Interviewer: The target is the phosphatidylethanolamine-binding protein of Medioppia subpectinata: MVATILAVIAFNQYDIVSDLIDASPQSVLKVTFNNTSANLGNEIAAQDINCLTSDPVVKWTARADTLYTLAMLDPDCPSRADPSQRSVKHWLVMNIAGDGIQSGDIVSAFIPPAPERGTGNHRYVMLVYRQSKRLTPPPRDDSVTARVGFNWRGFVAQYNLGQPVAGNFWQTQWDPSVDEWRAANGL

The starting minibinder is: GLSPEEREKQKPKDAVLIPELEQMAEDFLPRKLKAASSGASAAKAYRTFNEAMRLIGQLAEEREASYQ

Predicted starting complex, target first:
Amino acid sequence: MVATILAVIAFNQYDIVSDLIDASPQSVLKVTFNNTSANLGNEIAAQDINCLTSDPVVKWTARADTLYTLAMLDPDCPSRADPSQRSVKHWLVMNIAGDGIQSGDIVSAFIPPAPERGTGNHRYVMLVYRQSKRLTPPPRDDSVTARVGFNWRGFVAQYNLGQPVAGNFWQTQWDPSVDEWRAANGL
Amino acid sequence: GLSPEEREKQKPKDAVLIPELEQMAEDFLPRKLKAASSGASAAKAYRTFNEAMRLIGQLAEEREASYQ
Repeated sequence: MVATILAVIAFNQYDIVSDLIDASPQSVLKVTFNNTSANLGNEIAAQDINCLTSDPVVKWTARADTLYTLAMLDPDCPSRADPSQRSVKHWLVMNIAGDGIQSGDIVSAFIPPAPERGTGNHRYVMLVYRQSKRLTPPPRDDSVTARVGFNWRGFVAQYNLGQPVAGNFWQTQWDPSVDEWRAANGL
Repeated sequence: GLSPEEREKQKPKDAVLIPELEQMAEDFLPRKLKAASSGASAAKAYRTFNEAMRLIGQLAEEREASYQ
């Protein structure tokens, strides 16, 4: 109950509800990056996420007999002040059995925050949706072209995902590790 | 449910926590109304405030019942 109240206030205070989704999730998603965690709008340094060699640890109260869709989105592309390329799809996995993300169908593999220098803090939003049935995902596409300008509301409507059941978000801005990560990954 | 011992420890924490949550919700509304550029934005701010206050009231009722 306390976490639900905090989520409703935070998702609305940071304009996530207005800019990306239509209603606040009623549960807080546990999102951990090695030694730090998302906590409803906290700032996390880019270097603390892009040093990971595995996907983030994500936990929610999942039913064993239910399928879920997990998404990580940045609505602030190129920036929060200029969202002309909203949104960037950083992670999308469908047909997840319970909370076992590895069982799901990858639509886009996880990439860490990579905000451009001089664009300020970007909001990174992680959402979980309950599916009513197994879905046929789009073909996997990890390309930059498939990630940028992604119409999240349109995707939710297309797959009839409804409102998110759990979510969290944090803020990340450029630091020199972003340029190093982009160079190492040909971006 | 909480054990009797857990309830006795939780009651003083809730006496601080619940008013703090109410204050957060009450602070939210004027900030969003000041920033609102349309009647639709203002209406959303009121809906958010009302939802937060309803949840806080439900929390208070559930915790009071658990103290009995």

Designer: Every structure and binding change here is a model's prediction, not a measurement.

Interviewer: Does L21K+L59Q+E62Q in the binder leave binding intact?

Designer: No, it is predicted to impair binding. Two leucines, one in each binder helix, turn polar, and a glutamate loses its charge. Removing hydrophobic surface may hurt, but neither design docks convincingly, so contacts cannot tell us. The starting design remains the template.

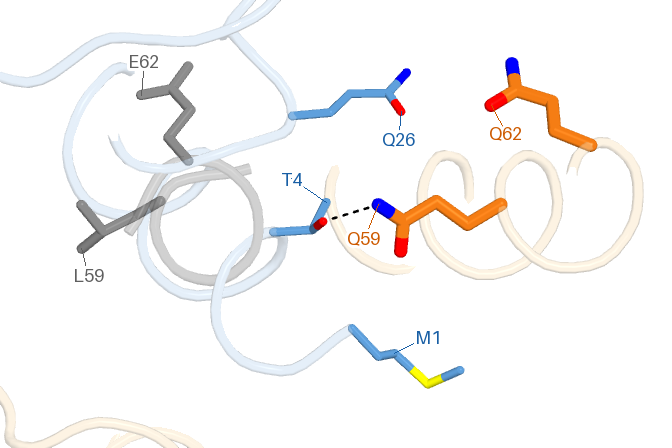
L59Q+E62Q near target M1, T4 and Q26, with the old binder overlaid on the new pose, old side chains gray, new ones orange and target residues blue. The close-ups each come from a single predicted structure, whose polar contacts are dashed; the text goes by what most predictions agree on, which may be fewer bonds.

Interviewer: Does P12E give the target a stronger partner than the template?

Designer: Yes, a far stronger one in the prediction, and it becomes the template. The binder now has a credible pose, yet E12 makes no lasting contact with the target. Proline lacks a backbone amide hydrogen and disrupts helices, so replacing it probably helps the first helix form.

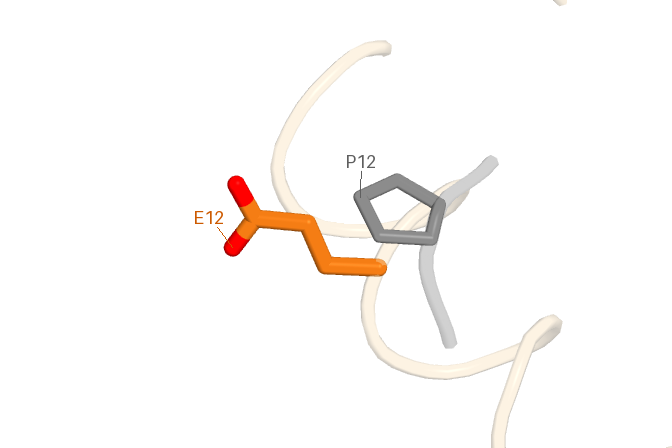
P12E, with no target residue close enough to draw.

Interviewer: True or false: compared with the template, E12P+E22L+E26V changes binding very little.

Designer: False; predicted binding deteriorates sharply, and the pose becomes uncertain again. All three glutamates lie in the first helix, and none holds the target. The restored proline is the natural suspect, given the previous variant, though the other substitutions may contribute.

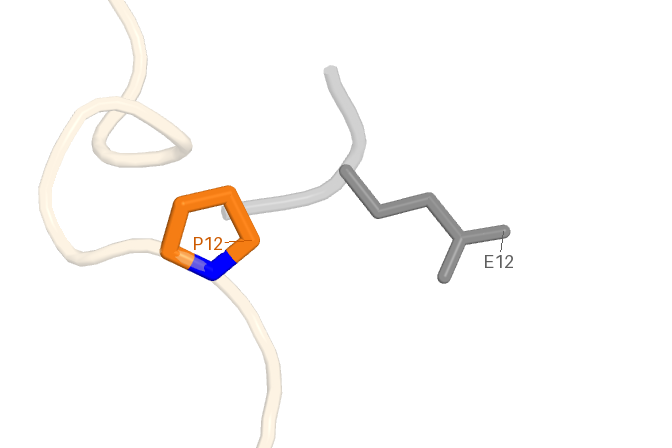
E12P, overlaid on the earlier design's pose, with no target residue near enough to show.

Interviewer: What's the verdict on P30Q+Q58E+A65E?

Designer: Favourable: modelled binding improves, and all three are carried forward. Positions 30 and 65 stay out of the interface, while E58 only grazes target M1, which Q58 rested against. Binder R31 gains a hydrogen bond to target Q13. Removing the neighbouring proline may settle the first helix, but no substitution can be credited alone.

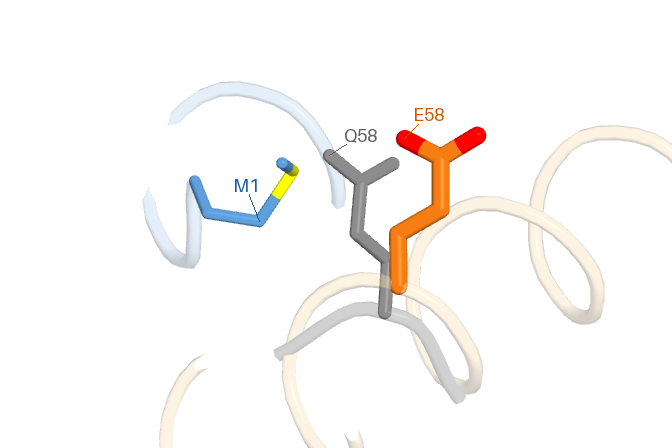
Q58E beside target M1.

Interviewer: Would K13E+G39K+A52I be expected to raise or lower binding?

Designer: Raise it, most likely, and this becomes the template. In the second helix, A52 hardly reaches target I9, whereas the larger I52 nestles against V8 and I9. Binder M24 also gains contact with I9, although binder T48 loses its hydrogen bond to target N12. Fuller hydrophobic packing is a plausible cause, but E13 and K39, neither engaging the target, could help indirectly.

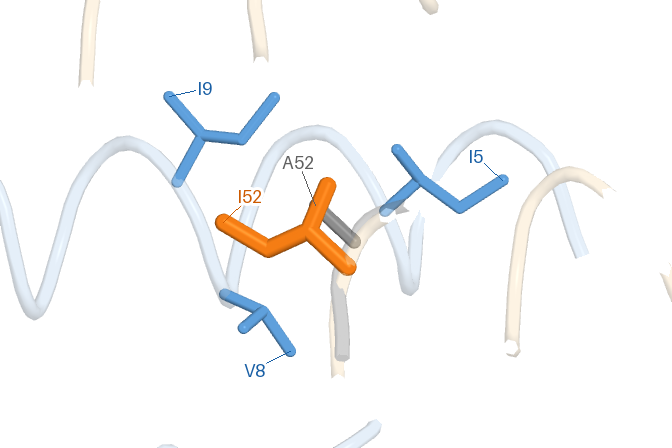
A52I with target I5, V8 and I9.

Interviewer: Does E26F weaken or strengthen the binder's grip?

Designer: Neither, the predicted grip is essentially unchanged. Position 26 doesn't engage the target with either side chain, so the aromatic ring has nothing there to bury against. Binder R31 leans more on target Q13, without evident benefit. The template keeps E26.

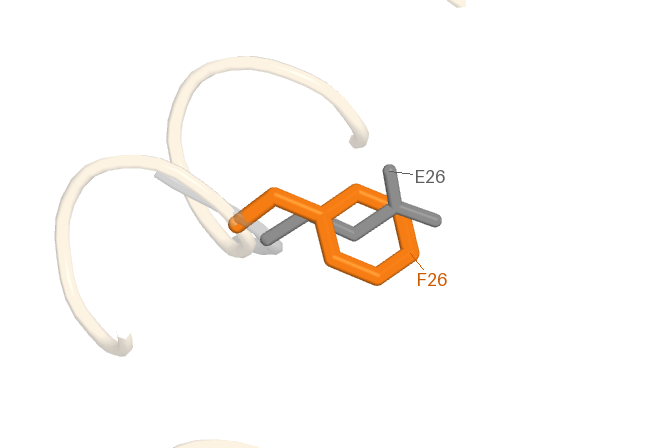
E26F, with no target residue within drawing range.

Interviewer: Does S66A leave binding intact?

Designer: Yes, computed binding is essentially untouched. Alanine generally suits helices better than serine, but this position is near the end of the second helix, and neither residue holds the target. S66 stays.

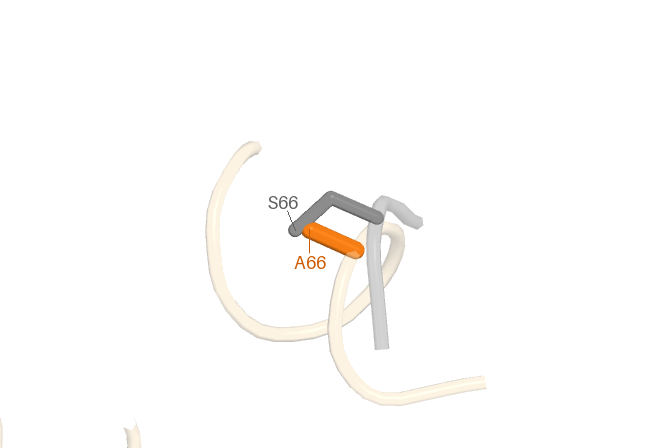
S66A, with no target residue nearby to display.

Interviewer: Does Q10K make a stronger partner for the target?

Designer: No, an equivalent one by prediction. Like the glutamine, the lysine sits early in the first helix without a steady partner on the target, so its charge apparently adds nothing. The template is unchanged.

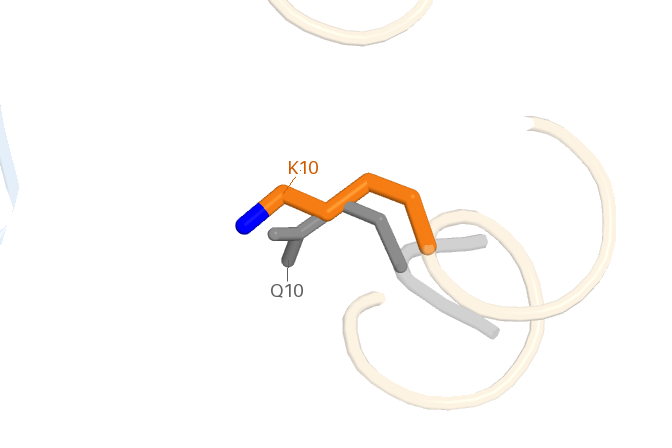
Q10K, with no target residue close enough to appear.

Interviewer: True or false: L55A changes binding very little.

Designer: False; modelled binding deteriorates greatly. L55, in the second helix, lies against target I5. Alanine still reaches I5, but with just a methyl group, so it presumably leaves the hydrophobic interface underfilled. New contacts from binder L17 to target V2 and binder L21 to target L6 don't make up for it. L55 stays.

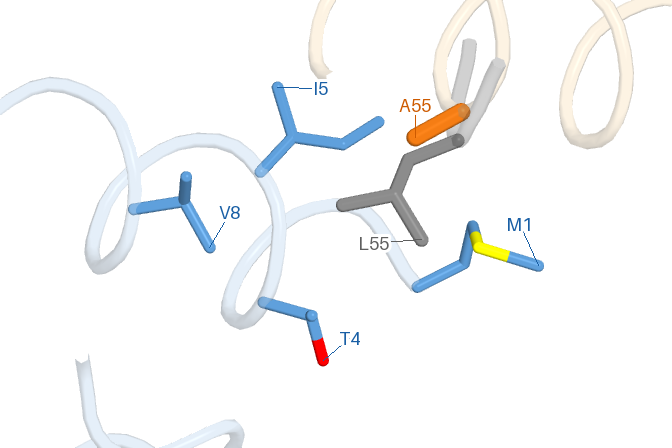
L55A among target M1, T4, I5 and V8.

Interviewer: What's the verdict on F28L+K32N+E58W?

Designer: Neutral. Predicted binding is about the same, so the template stands. L28 covers target N12 and Q13 as F28 does. N32 gives up everything K32 provides: a hydrogen bond to the target's N12 backbone, contact with Q13 and a salt bridge with D15. Meanwhile, W58 settles against target M1, binder L17 meets target V2, and binder R31 hydrogen bonds to the backbone of N12 and Q13. Gains may be offsetting losses.

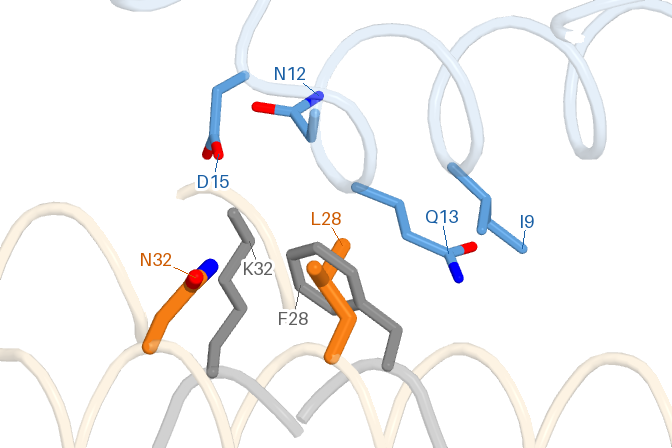
F28L+K32N with target I9, N12, Q13 and D15.

Interviewer: Would R31L be expected to raise or lower binding?

Designer: Neither; it would likely leave binding unchanged. In the template, R31 only brushes target Q13. Leucine sits more closely against it, but a hydrophobic group probably gains little from that polar partner. R31 is retained, though it seems dispensable here.

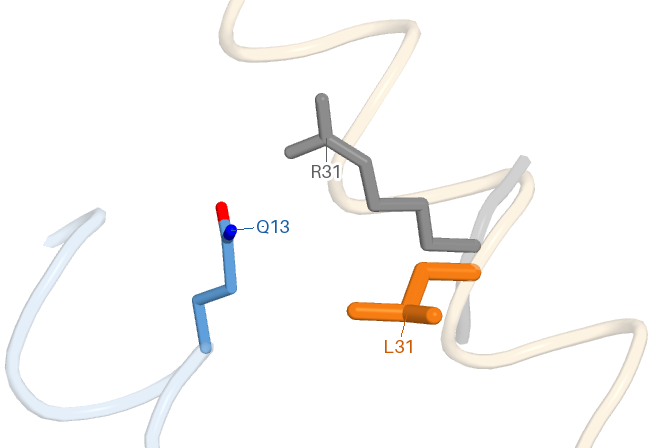
R31L next to target Q13.

Interviewer: Does L21M+L55Y+E62Y weaken or strengthen the grip?

Designer: Weakens it greatly, according to the model, so none is kept. M21 extends leucine's contact with target I5 to L6 and I9, Y55 still meets I5, and Y62 loses glutamate's faint touch on target M1. Elsewhere, binder M24 loses target L6, and binder K32 loses its hydrogen bond to target N12, despite new polar contacts from binder R31. Tyrosine may fit poorly in leucine's place, though this variant doesn't isolate it.

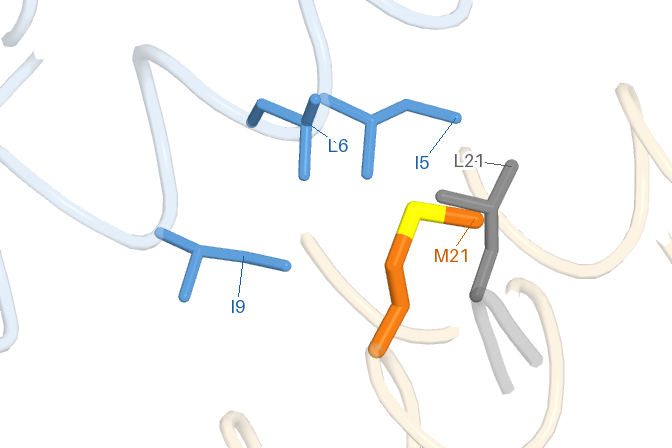
L21M with target I5, L6 and I9.

Interviewer: Does K32R+L55M+I56T leave binding intact?

Designer: No, it impairs predicted binding, and the template holds. R32 keeps the bonds to target N12 and D15 but loses contact with Q13. M55 spreads from target I5 onto T4 and V8, while the smaller, polar T56 scarcely reaches I5, which I56 presses against. A poorer fit around I5 could explain the loss; touching more residues need not mean fitting better.

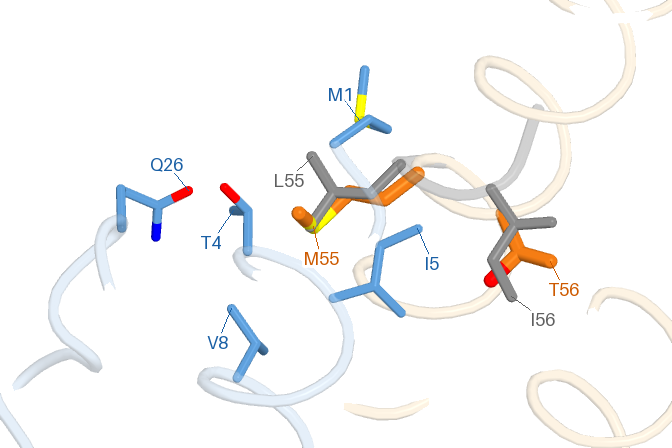
L55M+I56T with target M1, T4, I5, V8 and Q26.

Interviewer: Does R31Q+K32L+T48Y give the target a stronger partner?

Designer: No, a much weaker one in the model, and it is set aside. Q31 skims target Q13 as arginine does. L32 loses lysine's links to target N12, Q13 and D15, and the bulky Y48 only grazes target N12 and V17, whereas T48 sits snugly against N12. Losing K32 was tolerated earlier, but R31 then supplied backbone hydrogen bonds. Nothing replaces them here, which may matter, as may the tyrosine.

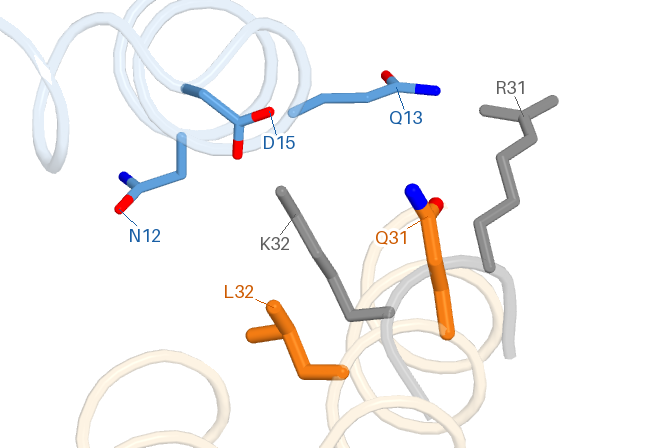
K32L+R31Q facing target N12, Q13 and D15.

Interviewer: True or false: R31T+K44S+L55I changes binding very little.

Designer: False; computed binding deteriorates. T31 remains marginal against target Q13, and S44 loses lysine's slight contact with target S18. I55 keeps target I5 and adds T4, but isoleucine branches closer to the backbone than leucine and may fit less well. The other substitutions could share the blame, and the template stays.

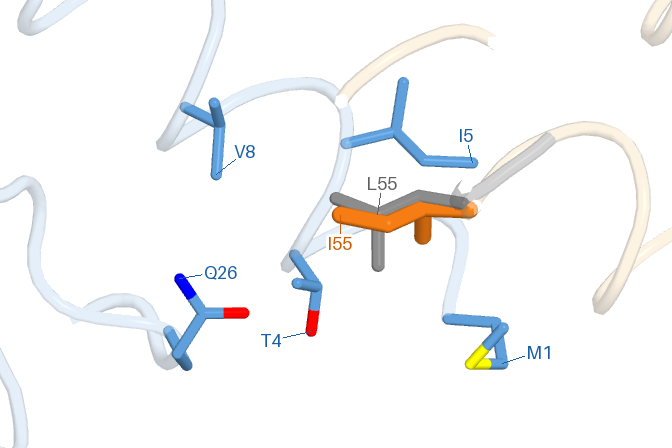
L55I with target M1, T4, I5, V8 and Q26.

Interviewer: Which design is best overall?

Designer: The template carrying P12E+K13E+P30Q+G39K+A52I+Q58E+A65E. It has a confidently modelled interface and is predicted to bind far better than the start: GLSPEEREKQKEEDAVLIPELEQMAEDFLQRKLKAASSKASAAKAYRTFNEIMRLIGELAEEREESYQ

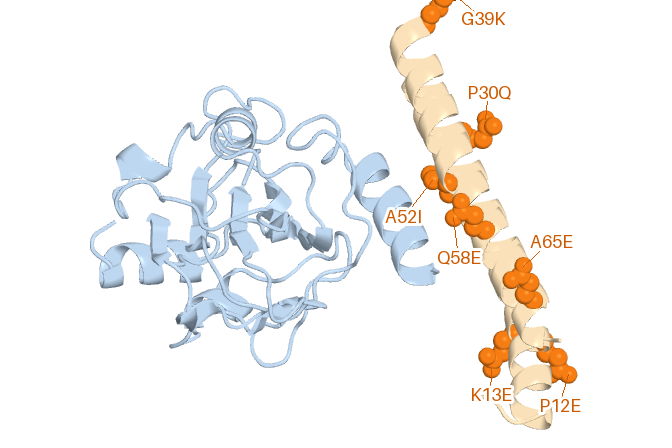
The whole final complex, with the target pale blue, the binder pale orange and side chains that differ from the start as orange spheres.

Interviewer: What does this target want from a binder?

Designer: The predictions favour two helices covering the target's hydrophobic N-terminal stretch with aliphatic side chains and methionine. Binder L21, L55, I56 and L59 surround target I5, with L59 also covering M1 and V2. Binder M24 meets L6 and I9, and I52 meets V8 and I9. Leucine looks best at position 55: every variant replacing it fares worse, although only alanine is tested alone.

At the polar end of the site, the predictions favour a hydrophobic residue at binder position 28 against target N12 and Q13, a compact T48 beside N12, and a hydrogen bond donor for the N12 backbone, here K32, which also pairs with target D15.

They argue against proline in the first helix, most clearly at position 12, against shrinking or reshaping L55, and, more tentatively, against polar residues around target I5 or removing the donors at 31 and 32 together. The single substitutions at binder positions 10, 26, 31 and 66 bring no predicted gain.